The target is a Na+-translocating membrane potential-generating system MpsC domain-containing protein from Nitrospirota: MGLVAGVVPARLPTVVAGGLESVHGGDYNRPRVIGINHWGRVTLPVASKGEKEAAVRTAIIKFEQEFLGRGPDEVRVFIVRDMLVVRLKGVLTPAERQLAKTAEGIDMVKRLRQNLIAQGRERLCEQVMDLIGAKVTALFTDIDTVVGERIFVFTLESDIEANFR

The starting design was a 74-residue minibinder: NGQTPEERRLVIEYVMMLVDIRDGEAGPLSSLSEEARESIRQTAREILEELRNNPLFAEAYREGVARVARYRAQ

Structure prediction before any mutation:
């Protein structure tokens, strides 16, 4: 298999098996076929809801590792109409847990984490747009230092949940 | 009491590490741009100053400063 056999350029579109949807008002009514194409590509149909959720989960884990030096214990991702909801558990470092034992320390942790998110926000939103195929209009996020969890809510330009069949 | 002296040292060491994020060196946050790293350093400096002014952290702070001074003298 290797690098050559596929013949499909890596940046090119999806191969389809029942999963390819036309942007074009439904002009394409052919059944989709898995395995027609290659990679990077594209022998796969348009990603399912669960596949998009899994891709986002992987991107969030990588973002946390890259920007915070460690990954969370757990990440759950949900596409809900025009929102993408992400819940992370186990996000505090040992030092941050010690800081968060006082109100002043909680403020310190939140200021540090807010700055870290601000530095990666644009890239994270761009990655999410690429992965789910919808424009992100806003990102809401905060961390709770008592339970050591973070939530992200990405709002989307349209309800993409209806697109999954 | 919720913290031991060791836990306060852990806090100081963590914040001092963030203040010392250097250009081009491997380590936590090394994938960030230099502008982003400087923004994090500035926040860490503010936090470190607040900890320096907190009597509960006074000993941990002095120990952290002394440790850095000994390292640099070698």
């Amino acid at each position: 298999m290797g690098l050559v056999a596929g013949v499909v350029p890596a940046r090119l579109p999806t191969v389809v098996a029942g999963g390819l949807e036309s942007v074009h008002g439904g002009d394409y009514n052919r059944p989709r076929v898995i395995g027609i194409n290659h990679w990077g590509r594209v022998t796969l149909p348009v990603a399912s809801k669960g596949e998009k959720e899994a891709a986002v989960r992987t991107a969030i884990i990588k973002f946390e590792q890259e920007f915070l030096g460690r990954g969370p214990d757990e990440v759950r991702v949900f596409i809900v109409r025009d929102m993408l909801v992400v819940r992370l558990k186990g996000v505090l470092t040992p030092a941050e847990r010690q800081l968060a034992k006082t109100a002043e320390g909680i403020d310190m942790v939140k200021r540090l984490r807010q700055n870290l998110i601000a530095q990666g926000r644009e890239r994270l939103c761009e990655q999410v747009m690429d992965l789910i195929g919808a424009k992100v209009t806003a990102l809401f996020t905060d961390i709770d230092t008592v339970v050591g969890e973070r939530i992200f809510v990405f709002t989307l330009e349209s309800d993409i949940e209806a697109n999954f069949r | 009491n919720g913290q031991t002296p060791e836990e306060r040292r852990l806090v100081i060491e963590y914040v001092m590490m963030l203040v010392d994020i250097r250009d081009g060196e491997a380590g936590p946050l090394s994938s960030l741009s230099e502008e982003a790293r400087e923004s994090i350093r500035q926040t860490a400096r503010e936090i470190l100053e607040e900890l320096r002014n907190n009597p509960l952290f006074a000993e941990a702070y002095r120990e952290g400063v002394a440790r850095v001074a000994r390292y640099r003298a070698q």

The site was mostly helical, running from the target's P94 to Q119, with its F67 alongside. The binder's first helix lay against target residues P94 to K101, its second followed M108 to Q119, and the connecting loop reached F67. All structures and binding outcomes here were computed, not measured. Each variant was built on the template, meaning the best design so far, and every substitution names a binder residue.

Y14N replaced a first-helix tyrosine that rested on the target's A95 and E96 and hydrogen-bonded to E96. The variant was predicted to bind about as strongly as the template, which stayed in place. Asparagine kept only the A95 contact, suggesting that the bond to E96 was dispensable here.

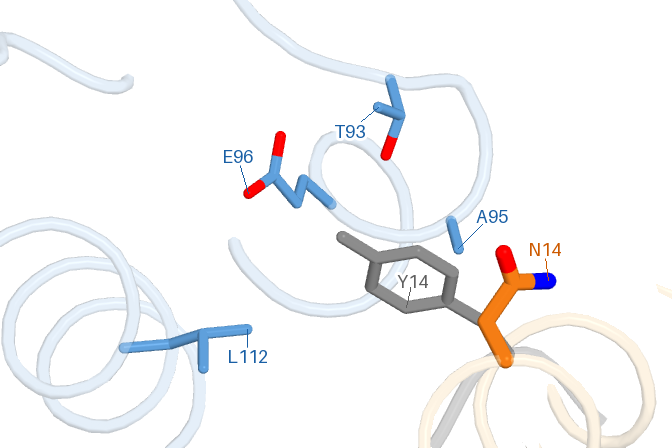
Y14N beside target T93, A95, E96 and L112, with the old side chain gray, the new one orange and the target's residues blue. These views use one predicted model apiece and draw its polar contacts as dashes; the text counts only contacts that most of the models share.

L10F changed a first-helix leucine that lay against the target's P94 and A95. Its predicted binding fell far short of the template's, and no reliable pose emerged. A rigid aromatic ring may have been too bulky for this spot.

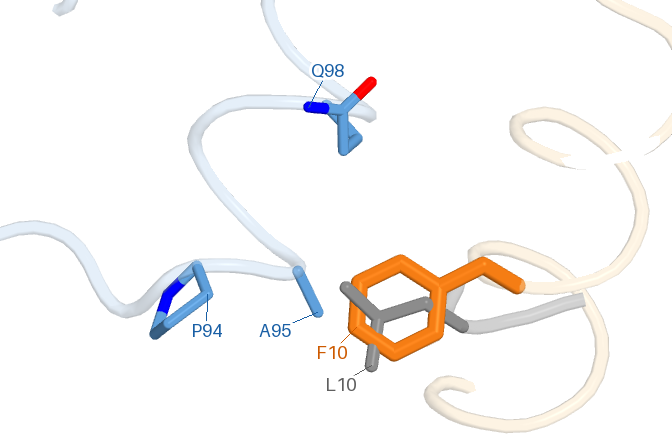
L10F with target P94, A95 and Q98.

G2Q, Q3T, E7Q and S39N came together. G2 had no regular partner, Q3 hydrogen-bonded to the backbone of target Q98, and E7 lay on Q98 while forming a salt bridge with target K101. In the second helix, S39 hydrogen-bonded to the target's N115 and Q119. This variant ranked below the template in predicted binding. In a shifted pose, Q2 and T3 only grazed the target, and Q7 hydrogen-bonded to Q98 but lacked the salt bridge. N39 kept a backbone hydrogen bond with N115 and a bond to Q119. The lost charge pair may have mattered, though no substitution can be singled out.

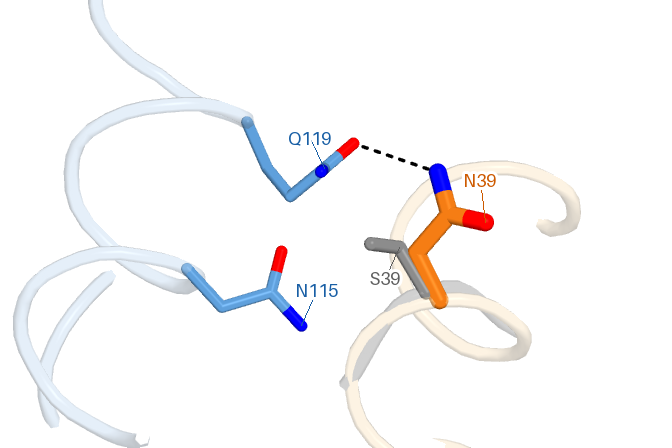
S39N with target N115 and Q119, the old binder laid onto the new pose.

L10N put a polar amide in place of the leucine on target P94 and A95. The binder's modeled grip was greatly loosened, with no trustworthy pose. Together with the phenylalanine result, this suggests that the position needs both a nonpolar surface and a size close to leucine's.

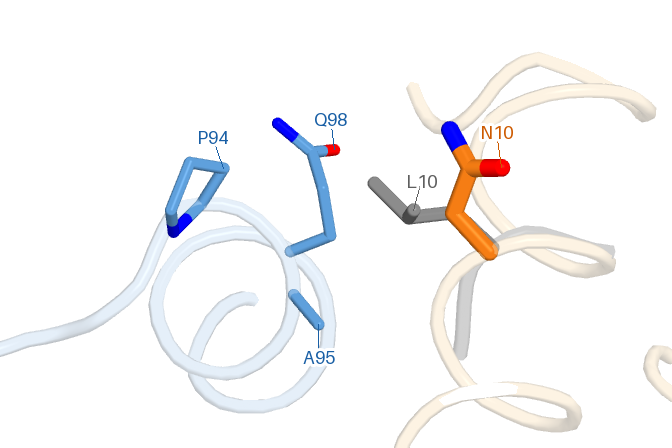
L10N with target P94, A95 and Q98.

The next variant combined L18W, L32Q, S39L and I40M. The original residues touched the target at L112 (from L18), F67 (from L32), N115 and Q119 (from S39), and L116 and Q119 (from I40). The model suggested much weaker binding and could not place the binder with confidence. Added bulk, a lost nonpolar contact or lost hydrogen bonds could each have been responsible.

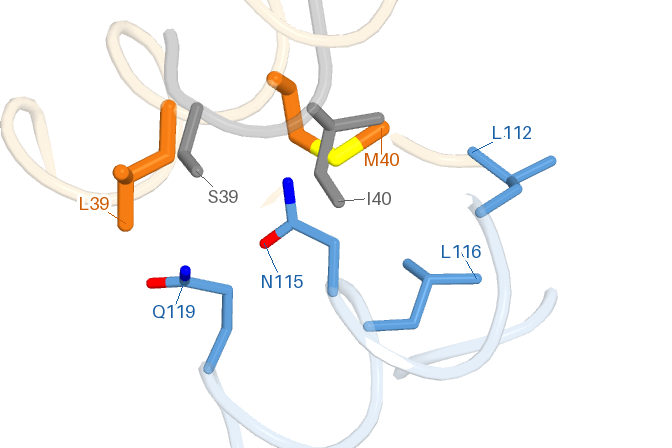
I40M and S39L with target L112, N115, L116 and Q119, the variant laid onto the earlier design's pose.

E7M changed only the glutamate that lay on target Q98 and paired with K101. The variant was predicted to bind less strongly. Methionine just brushed Q98, and as the pose moved, the binder's Q3 and Y14 lost their hydrogen bonds, although some new packing appeared. Both variants that removed this charge fared worse, which points to a role for the salt bridge.

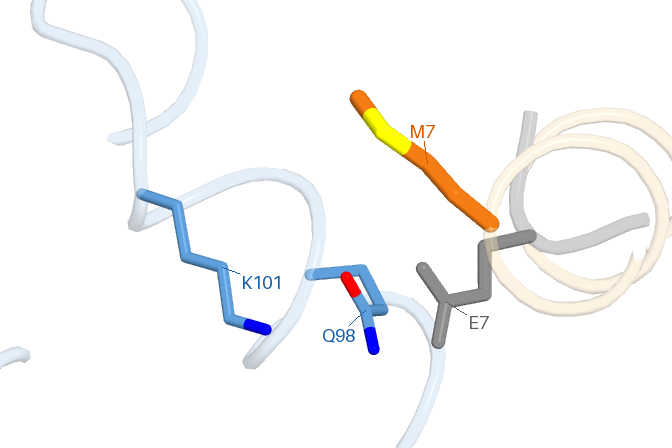
E7M with target Q98 and K101.

I40L swapped a second-helix isoleucine, seated on the target's L116 and Q119, for its isomer. Its predicted binding far outperformed the template's, and it became the new template. Leucine also reached target N115, and the binder resettled: L10 now met target Q98, Y14 met L99 and I21 met L112. The hydrogen bonds from Q3 and Y14 disappeared, as did the binder's L32 contact with F67. Moving the side-chain branch point may have allowed closer packing along the first helix.

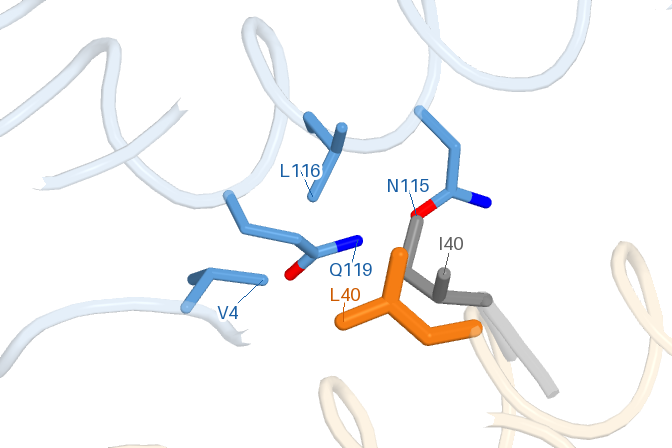
I40L with target V4, N115, L116 and Q119, the old binder laid onto the new pose.

A26D altered a loop alanine that had no lasting contact with the target. With it, the binder ranked above the template in computed binding, and it was carried forward alongside I40L. The aspartate found no partner either, but the pose shifted and the binder's D20 formed a salt bridge with target R11. Any benefit was presumably indirect, perhaps through the loop's shape.

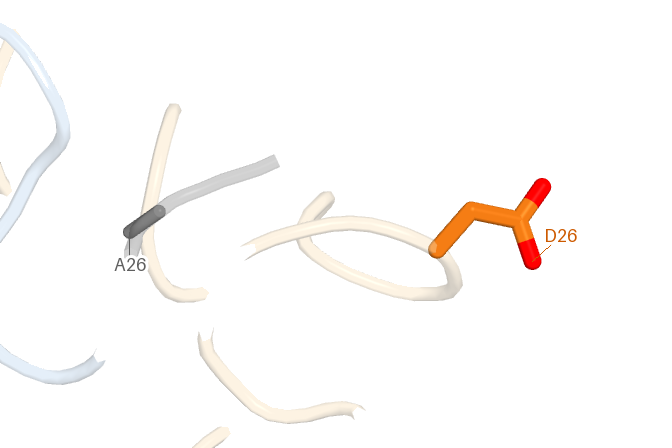
A26D, the old binder laid onto the new pose, with no target residue close enough to draw.

E13M replaced a first-helix glutamate that made no consistent target contact. The expected grip stayed about as it was, and the template was kept. Methionine skimmed target V4, while a shift in pose broke the bridge from binder D20 to target R11. That bridge was apparently not essential.

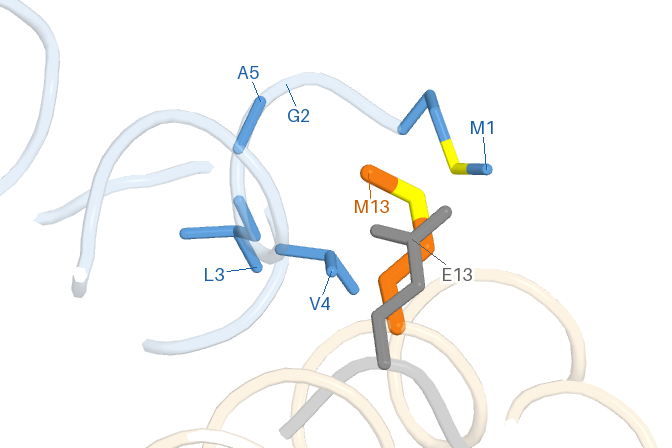
E13M with target M1, G2, L3, V4 and A5.

Y14H changed the tyrosine that by now covered the target's A95, E96 and L99. The model suggested a large loss of binding and gave no dependable pose. The smaller, more polar ring may have suited L99 poorly. Yet asparagine had been tolerated on the starting design, so size alone is no explanation, and the position may have mattered more once the binder resettled.

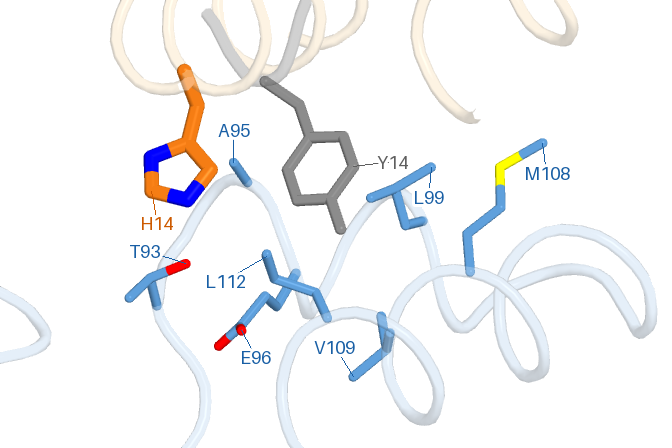
Y14H with target T93, A95, E96, L99, M108, V109 and L112.

E13F put an aromatic ring in place of the unengaged glutamate. The variant was expected to bind about as strongly as the template and was not adopted. In an altered pose, F13 lay on target M1 and the binder's M17 on target V4, while D20 again lost its bridge. Packing against the target's N-terminus seemed to bring no net gain.

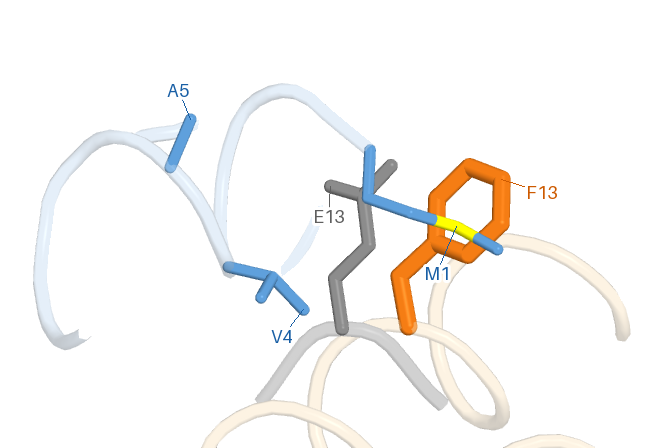
E13F with target M1, V4 and A5.

L29D introduced a charge at a loop leucine that had initially touched target F67 and L116 but had no stable contact in this template. Its predicted binding badly underperformed the template's. Aspartate only grazed target K62, and the pose moved. The binder's Q3 and Y14 regained their hydrogen bonds, but L10 left target Q98 and Y14 left L99. A charge near a nonpolar patch may have undone the packing that arrived with I40L.

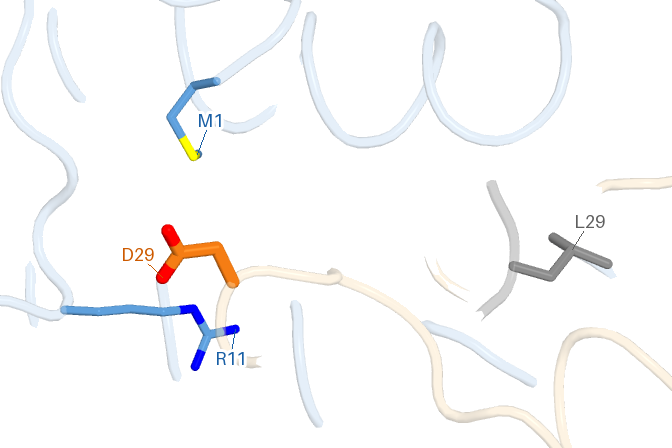
L29D with target M1 and R11, the old binder laid onto the new pose.

P28F, L40I, L51M and F57Y were made together. The loop residue P28 had no regular partner, and L40 rested on target N115 and L116. L51, in the second helix, touched target M108, while F57, in the loop beyond, touched L99 and M108. The variant ranked above the template in predicted binding, and all its substitutions were carried forward. F28 stayed unengaged, I40 returned to L116 and Q119, and M51 stayed on M108. Y57 kept the old ring's packing and added a hydrogen bond to target T102. With the pose shifted, the binder's Y14 also reached target V109, and D20 lost its bridge. The new hydroxyl is a plausible contributor, but it was never tested alone. Leucine at position 40 was evidently not required in this setting.

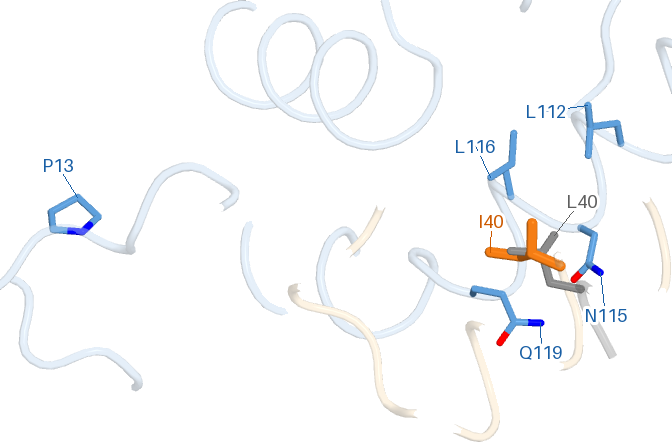
L40I with target P13, L112, N115, L116 and Q119.

E13Q removed the charge from a glutamate that still had no target partner. The modeled grip was essentially unchanged, so the template stood. Glutamine made no lasting contact either, and the binder's L29, which had returned to target F67, slipped off it. Position 13 appeared to be a tolerant one at the edge of the interface.

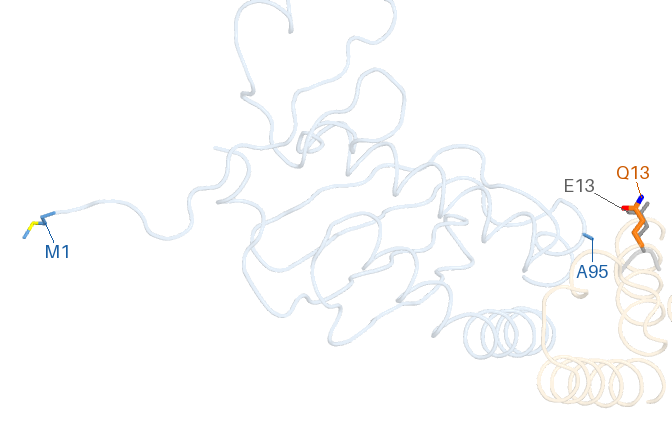
E13Q with target M1 and A95.

E50S shortened a second-helix glutamate that formed a salt bridge with target R111 while sitting near the like-charged D107. The model suggested far looser binding, with no credible pose. Serine has neither the charge nor the reach to pair with R111, which probably outweighed any relief from repulsion.

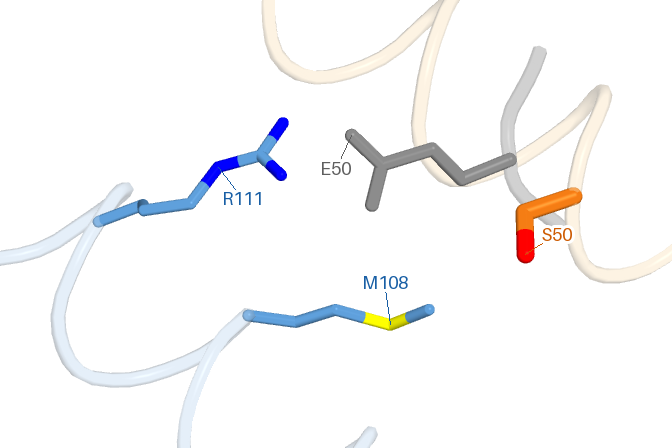
E50S with target M108 and R111.

I47V trimmed a single carbon from the second-helix isoleucine lying on target M108. The variant was predicted to bind much less strongly, and its placement was uncertain. Valine may have been too short to cover the methionine, or may have left a gap in the binder's own packing.

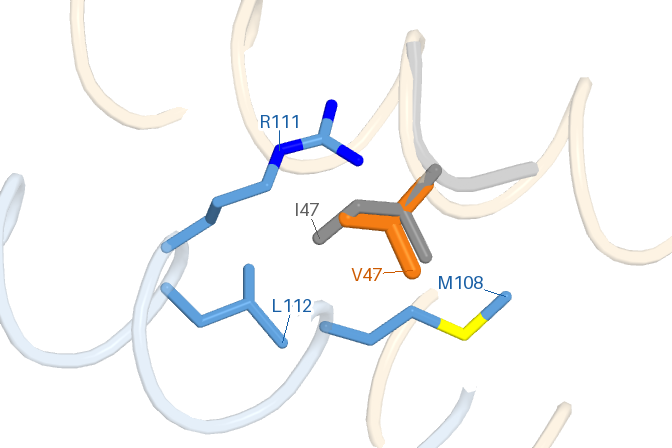
I47V with target M108, R111 and L112.

The best design overall came from the variant combining P28F, L40I, L51M and F57Y: NGQTPEERRLVIEYVMMLVDIRDGEDGFLSSLSEEARESIRQTAREILEEMRNNPLYAEAYREGVARVARYRAQ

With position 40 back to isoleucine, it differed from the start by A26D, P28F, L51M and F57Y. It was predicted to bind far better than the starting design, through a confidently modeled interface.

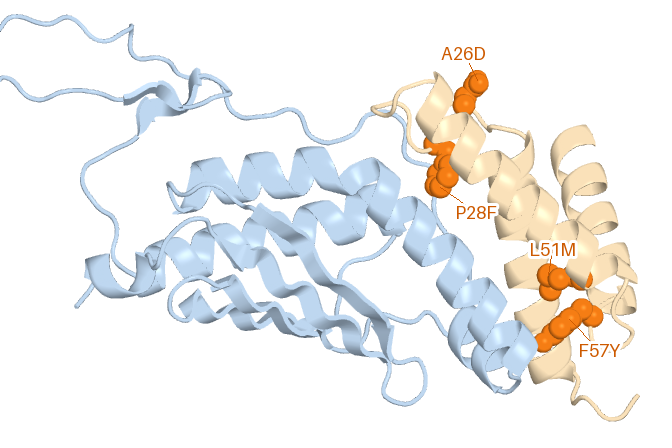
The whole final complex, with the target pale blue, the binder pale orange and the side chains that differ from the start as orange spheres.

For this target, the predictions favor well-fitted nonpolar side chains flanked by salt bridges. On the binder, that means leucine at 10 against target P94 and A95, isoleucine at 47 against M108, and isoleucine or leucine at 40 against L116, depending on the surrounding sequence. They favor glutamates at 7 and 50 to meet the target's K101 and R111, and tyrosine at 14 once it packs against L99. The best model also used binder S39 and T43 to hydrogen-bond with target N115, and Y57 with T102, though none was tested alone. Binder position 13 looks free to vary. The predictions argue against a ring or an amide at 10, histidine at 14, aspartate at 29, a shorter side chain at 47, and removing the charge at 7 or 50.